The surface that this nanobody covers on GTP pyrophosphokinase from Bacillales is a patchwork of helices and loops. It is rich in charged side chains, with arginines and lysines lying near aspartates, glutamates and a few tyrosines.

The target's sequence is: MATLAKAIALAASAHEGQTDRGGSPYVFHPIRLMLRAVTGEEQIIAVLHDTIEDTSLTLEDLRKEGFSDSVVEAVDSLSRREEEDYDAFILRIKQNPLASRVKILDLLDNIEQTKKKKPSEKTHKRLDKYSRALDTLLT

The starting nanobody is: QLQLVESGGGLVQAGGSLRLSCTASGSTFAMGWFRQGPGKEREFVASIRRFSGITYYVDSVKGRFTISRDNAKNTLYLQMNSLKSEDTAVYYCAAKLGHDDEEYDHWGKGTRVTVSS

Predicted complex (target, then binder):
């Protein structure tokens, strides 16, 4: 069974060199989510949640590292498919309780980070999208 | 501020090949090529995610065009083979900065490709 420390190390390596819109290391995002998660399993899912979508890591890589099926399935649920409609993506996430709990943390972090930026048409659109997704997952 | 600079356009005969390049001044989540032909709206051609390397192509170019990226040079390429007159357009490089962006919001000035018969 792979540990939280292994998940942190893997995420840090996979996100090396990535930055967010503000120029900070991208890895701070999954770390903030991990620190807000309640259970050890949710912490592992949170720190890994963008690795399939945003890095060269694969679900098979996660299995080879020894992460459980529930962790791999949740990370898979959190990974948007090519050309998947955003609302459909959220509905698919909703079918996985662990993924849903982590996605709520992700949306809350995205809202918080977006609110730190100067208001614009783009920030308003992002906030509307995140709020709609949050409403879907909480009902 | 992200800058995207295209090059490699020109005049080519049908059946010929061209390679377009686009150099980005900073980090991106995904980059792609769009084109606008005479009297037409701008259309998607191909995209590639920076780190995962996942690609997508519009059907009309599948098997003829190949998108690729050189991370060391921060440069996007479009290899265009078996060119047809219908491929005549201004080709634009575009970028998304974050994975949550639904739209390409950074654009180059474009490079013109003319395919003669």
């Amino acid at each position: 069974m792979a540990t939280l420390a292994k998940a942190i190390a893997l995420a840090a390596s996979a996100h090396e060199g990535q930055t967010d819109r503000g120029g900070s290391p991208y890895v701070f995002h999954p770390i903030r989510l991990m620190l807000r998660a309640v259970t050890g399993e949710e912490q592992i899912i949170a720190v890994l949640h963008d690795t399939i979508e945003d890095t060269s890591l694969t679900l098979e890589d996660l299995r080879k590292e020894g992460f459980s099926d529930s962790v791999v399935e949740a990370v898979d649920s959190l990974s948007r498919r090519e050309e998947e409609d955003y609302d459909a993506f959220i509905l698919r996430i909703k079918q996985n309780p662990l993924a849903s709990r982590v996605k709520i943390l992700d949306l809350l972090d995205n809202i918080e980070q977006t609110k730190k930026k100067k208001p614009s048409e783009k920030t308003h659109k992002r906030l509307d999208k995140y709020s709609r997704a949050l409403d879907t997952l909480l009902t | 501020q992200l800058q995207l600079v295209e090059s490699g356009g020109g005049l080519v005969q049908a059946g010929g090949s061209l390679r377009l390049s686009c150099t980005a001044s900073g980090s991106t989540f995904a980059m792609g090529w769009f084109r606008q032909g005479p009297g037409k709206e701008r259309e998607f051609v191909a995209s590639i995610r920076r780190f995962s390397g996942i690609t997508y192509y519009v059907d009309s170019v599948k098997g003829r065009f190949t998108i690729s990226r050189d991370n060391a040079k921060n440069t996007l390429y479009l290899q265009m083979n078996s060119l047809k007159s219908e491929d005549t357009a201004v080709y634009y490089c575009a970028a998304k900065l974050g994975h949550d962006d639904e739209e390409y919001d950074h654009w180059g000035k474009g490079t013109r490709v003319t395919v003669s018969s």

Every structure and binding effect described here is computed, not measured. Residues are numbered sequentially along each chain, not by an antibody scheme. Each variant is built on the best design so far, called the current lead, and ranked against it.

The binder's F29, in the CDR1 loop, rests against the target's D54. Is F29→N an upgrade over the starting design? No, it is a predicted downgrade. The variant has no reliably modelled position on the target, so its contacts are unknown. A small polar amide probably cannot supply the packing surface of the ring.

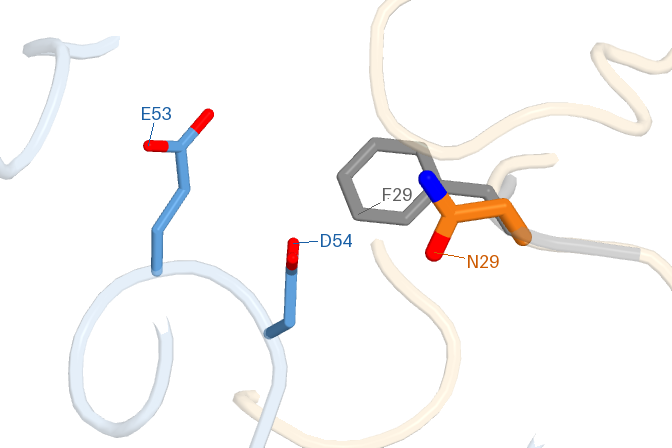
F29→N is shown near the target's E53 and D54, with the old side chain gray, the new one orange and target residues blue. In every panel, a dashed line is a polar contact in that particular model; the discussion ignores those that don't recur across predictions.

In CDR3, the binder's E102 forms salt bridges with the target's R80 and K129 and also lies against K129. Would the E102→R variant outcompete the current lead? No, it would be expected to lose. No dependable bound arrangement emerges, plausibly because arginine brings a positive charge between residues that are already positive.

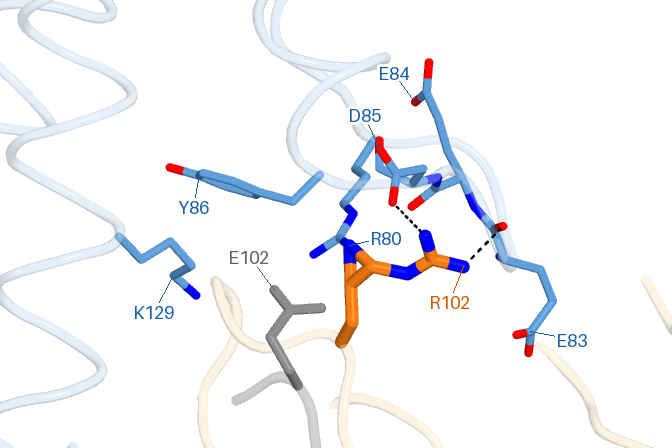
E102→R is shown with target residues including R80, Y86 and K129.

Just past CDR2, the binder's Y56 leans on the target's E83. May we ask whether Y56→H is bad news for binding? It is predicted to be neither good nor bad, and tyrosine stays. Histidine touches both E82 and E83 and hydrogen bonds to E83. The added contacts bring no clear benefit, which suggests that either ring serves here.

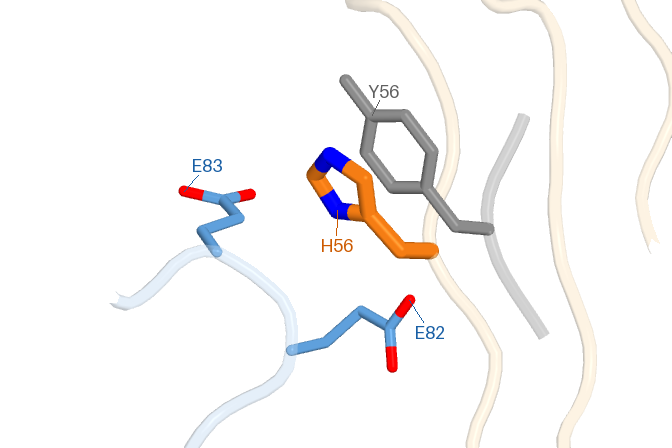
Y56→H is shown beside the target's E82 and E83.

The binder's H99, in CDR3, hydrogen bonds to the target's Y26 and D54 and sits against D54. Is H99→R an upgrade? No, the prediction is a downgrade, and the variant's placement is uncertain. Although arginine might seem a natural partner for aspartate, this helical site may need the compact shape and hydrogen bonding geometry of histidine.

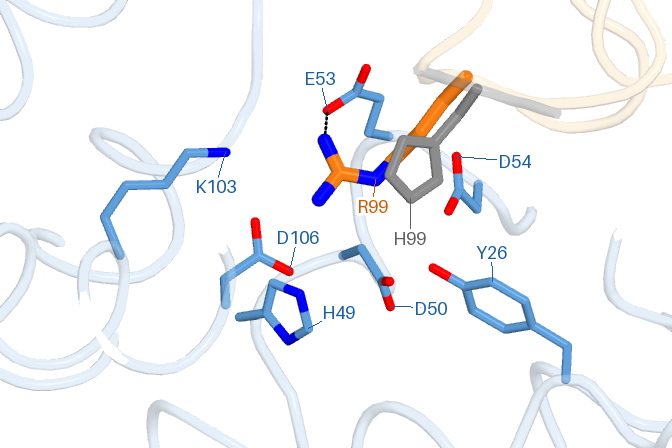
H99→R is shown among target residues including Y26, D50, E53 and D54.

Next door, the binder's G98 only grazes the target's R21. Would G98→F outcompete the current lead? Yes, it is predicted to, and it becomes the current lead. The new ring packs against D20 and R21 in a target loop, likely covering surface that glycine leaves bare. That seems to outweigh the packing lost elsewhere, of binder D100 on target Y130 and binder D105 on target K122.

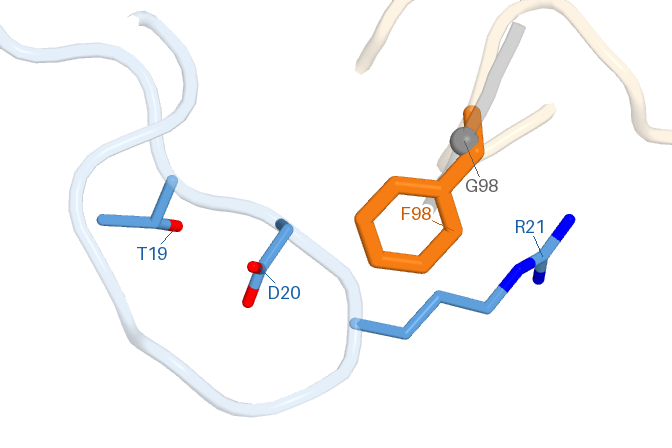
G98→F is shown beside the target's T19, D20 and R21.

The binder's D100, also in CDR3, now forms a salt bridge with the target's R21, a backbone hydrogen bond with K129 and a hydrogen bond with Y130. Is D100→E bad news, if one may ask? Yes, predicted binding suffers, and no trustworthy complex is obtained. The charge is unchanged, so the extra methylene probably pushes the carboxylate out of position.

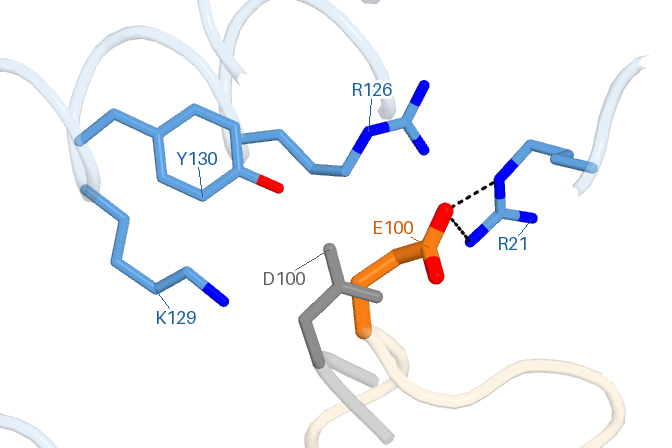
D100→E is shown with the target's R21, R126, K129 and Y130.

The binder's E102 still bridges the target's R80 and K129. Is E102→K an upgrade over the current lead? No, it is a large predicted downgrade, with no settled binding position. As with arginine, reversing the charge likely turns attraction into repulsion.

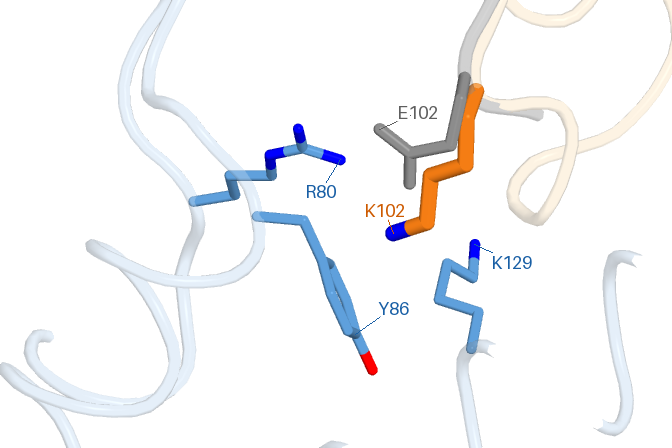
E102→K is laid onto the earlier design's pose, beside the target's R80, Y86 and K129.

At the approach to CDR2, the binder's S47 hydrogen bonds to the target's E82. Would S47→G outcompete the current lead? Plausibly not, as they look evenly matched in the prediction, and serine is kept. Glycine makes no lasting contact with the target, so this hydrogen bond appears to be worth little, perhaps because water can replace it.

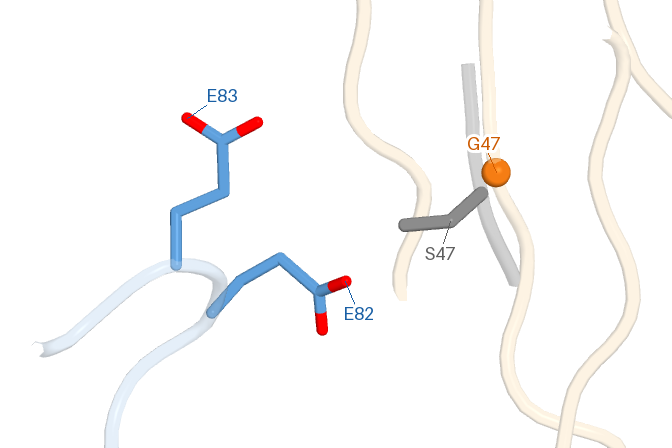
S47→G is shown near the target's E82 and E83.

Within CDR2, the binder's R49 hydrogen bonds to the backbone of the target's R80 and forms a salt bridge with E82. Might R49→L be bad news for binding? Yes, it is predicted to be, and the variant cannot be placed with confidence. Leucine has neither a charge nor a side-chain hydrogen bond donor, so it presumably has little to offer this polar loop.

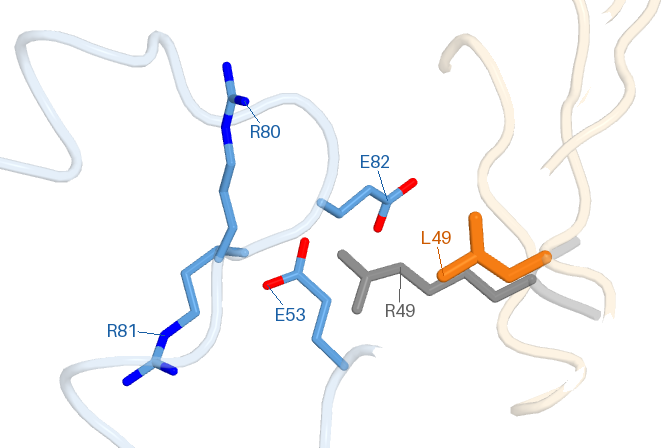
R49→L is shown with the target's E53, R80, R81 and E82.

Back in CDR3, the binder's D101 makes a salt bridge with the target's R21. Is D101→K an upgrade? No, it is computed to be a steep downgrade, and the bound arrangement is left unresolved. The likely cause is that lysine both removes the salt bridge and faces R21 with a like charge.

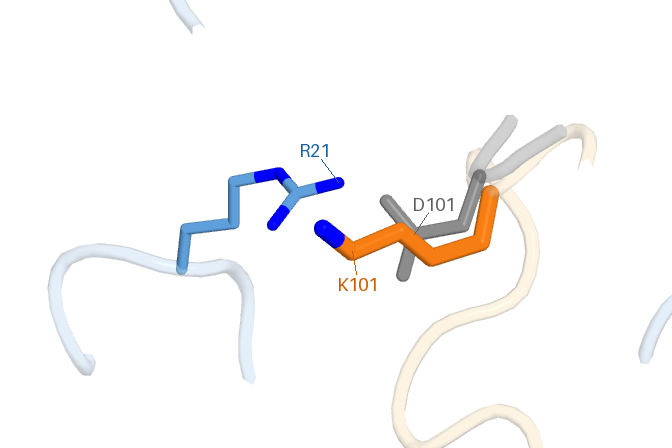
D101→K is shown beside the target's R21.

Glutamine is close in shape to the binder's E102, which pairs with the target's R80 and K129. Would E102→Q outcompete the current lead? No, it is predicted to lose, with no clear placement on the target. Since a neutral side chain falls short as well as the positive ones, the negative charge itself appears to matter.

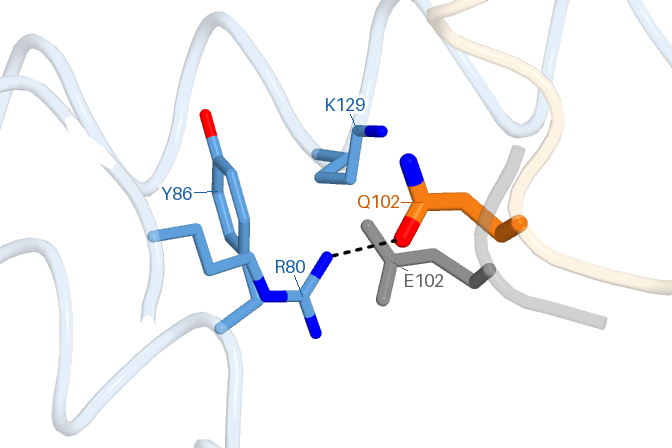
E102→Q is shown with the target's R80, Y86 and K129.

The binder's I54, in CDR2, lies against the target's E82. May we ask whether I54→S is bad news? No, it is very good news for predicted binding, and the replacement joins F98 in the current lead. Serine still touches E82 and now hydrogen bonds to it. Elsewhere, the binder's F44 gains packing against the target's E83, its S47 a hydrogen bond to E83, and its R49 packing against E82. A small hydroxyl side chain probably suits this acidic loop better than a branched hydrocarbon and lets its neighbours settle closer.

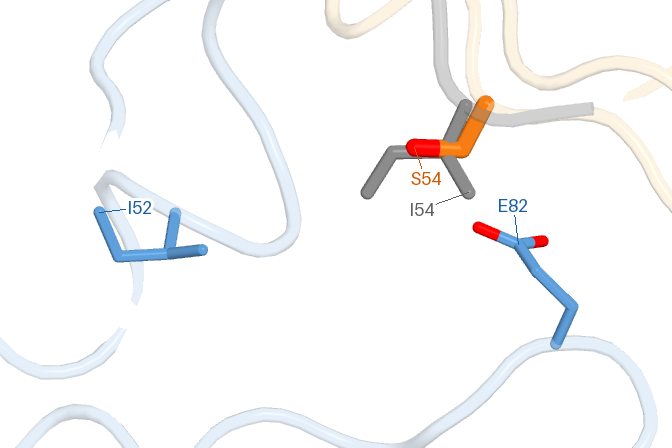
I54→S is shown near the target's I52 and E82.

In this lead, the binder's E102 keeps its salt bridges to the target's R80 and K129 and rests against Y86 and K129. Is E102→K an upgrade in this setting? No, it is again a large predicted downgrade, without a credible model of the complex. The improvement in CDR2 apparently cannot offset a reversed charge in CDR3.

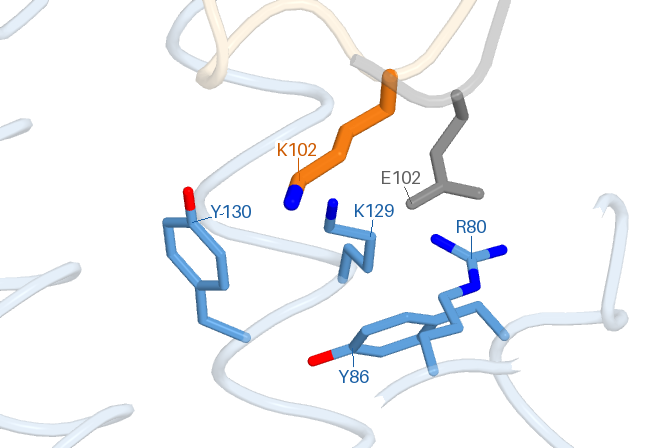
E102→K is laid onto the earlier design's pose, with the target's R80, Y86, K129 and Y130.

The binder's F51, in CDR2, spreads its ring over the target's Q18, D54 and T55. Would F51→G outcompete the current lead? Yes, it is expected to, and the replacement is carried forward. The backbone of G51 hydrogen bonds to the backbone of the target's S56. Losing the ring and gaining flexibility may let the main chains approach each other, which seems more useful here than the side-chain packing.

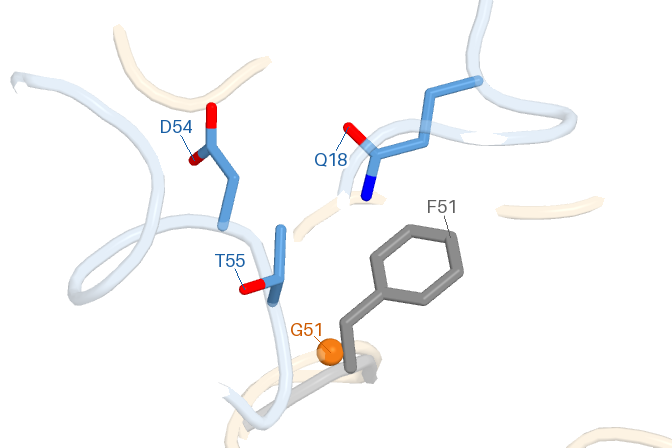
F51→G is shown with the target's Q18, D54 and T55.

Near the start of CDR3, the binder's K96 only brushes the target's E83. Would you say K96→H is bad news for binding? Yes, it is predicted to be very bad news, and lysine stays. Histidine holds no steady contact with the target. The binder's R49 gains a salt bridge with the target's E82, but hydrogen bonds are lost from binder S47 to target E83, from binder R49 to the backbone of target R81, and from binder S54 to target E82. The faint direct contact of K96 does not explain so large an effect. It may help through its charge, or by supporting the shape of the loops.

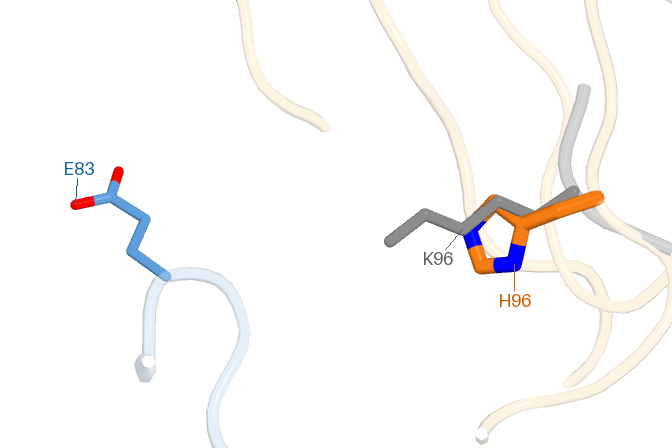
K96→H is shown beside the target's E83.

The best design in the series is G98→F + I54→S + F51→G. It is predicted to bind far better than the starting nanobody, and its interface is modelled with confidence.

Its sequence is: QLQLVESGGGLVQAGGSLRLSCTASGSTFAMGWFRQGPGKEREFVASIRRGSGSTYYVDSVKGRFTISRDNAKNTLYLQMNSLKSEDTAVYYCAAKLFHDDEEYDHWGKGTRVTVSS

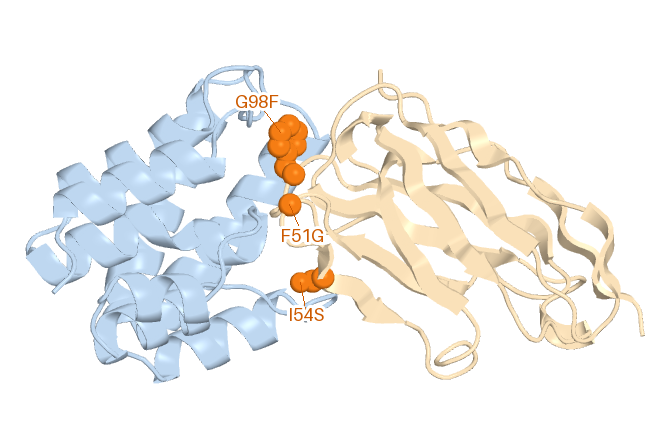
The whole final complex is shown with the target pale blue, the binder pale orange and the side chains that differ from the start as orange spheres.

For this target, the predictions favor an acidic CDR3. The binder's D100 and D101 pair with the target's R21, and its E102 with the target's R80 and K129. Position 100 prefers aspartate to the longer glutamate, and position 102 prefers glutamate to its neutral counterpart. Rings supply packing alongside these charges, with the binder's F98 against the target's D20 and R21, its H99 against D50, E53 and D54, and its F29 against E53 in the final model.

Around CDR2, the predictions favor polar contacts and a close approach. That means arginine at binder position 49 for the target's loop from R80 to E82, serine at 54 for E82, and glycine at 51 for backbone pairing with S56. Histidine at 56 and glycine at 47 look tolerable, though both are tested only before serine arrives at 54. The changes to avoid in the binder are, above all, lysine at 101 or 102 and histidine in place of K96, followed by arginine at 99 or 102, glutamine at 102, glutamate at 100, leucine at 49 and asparagine at 29.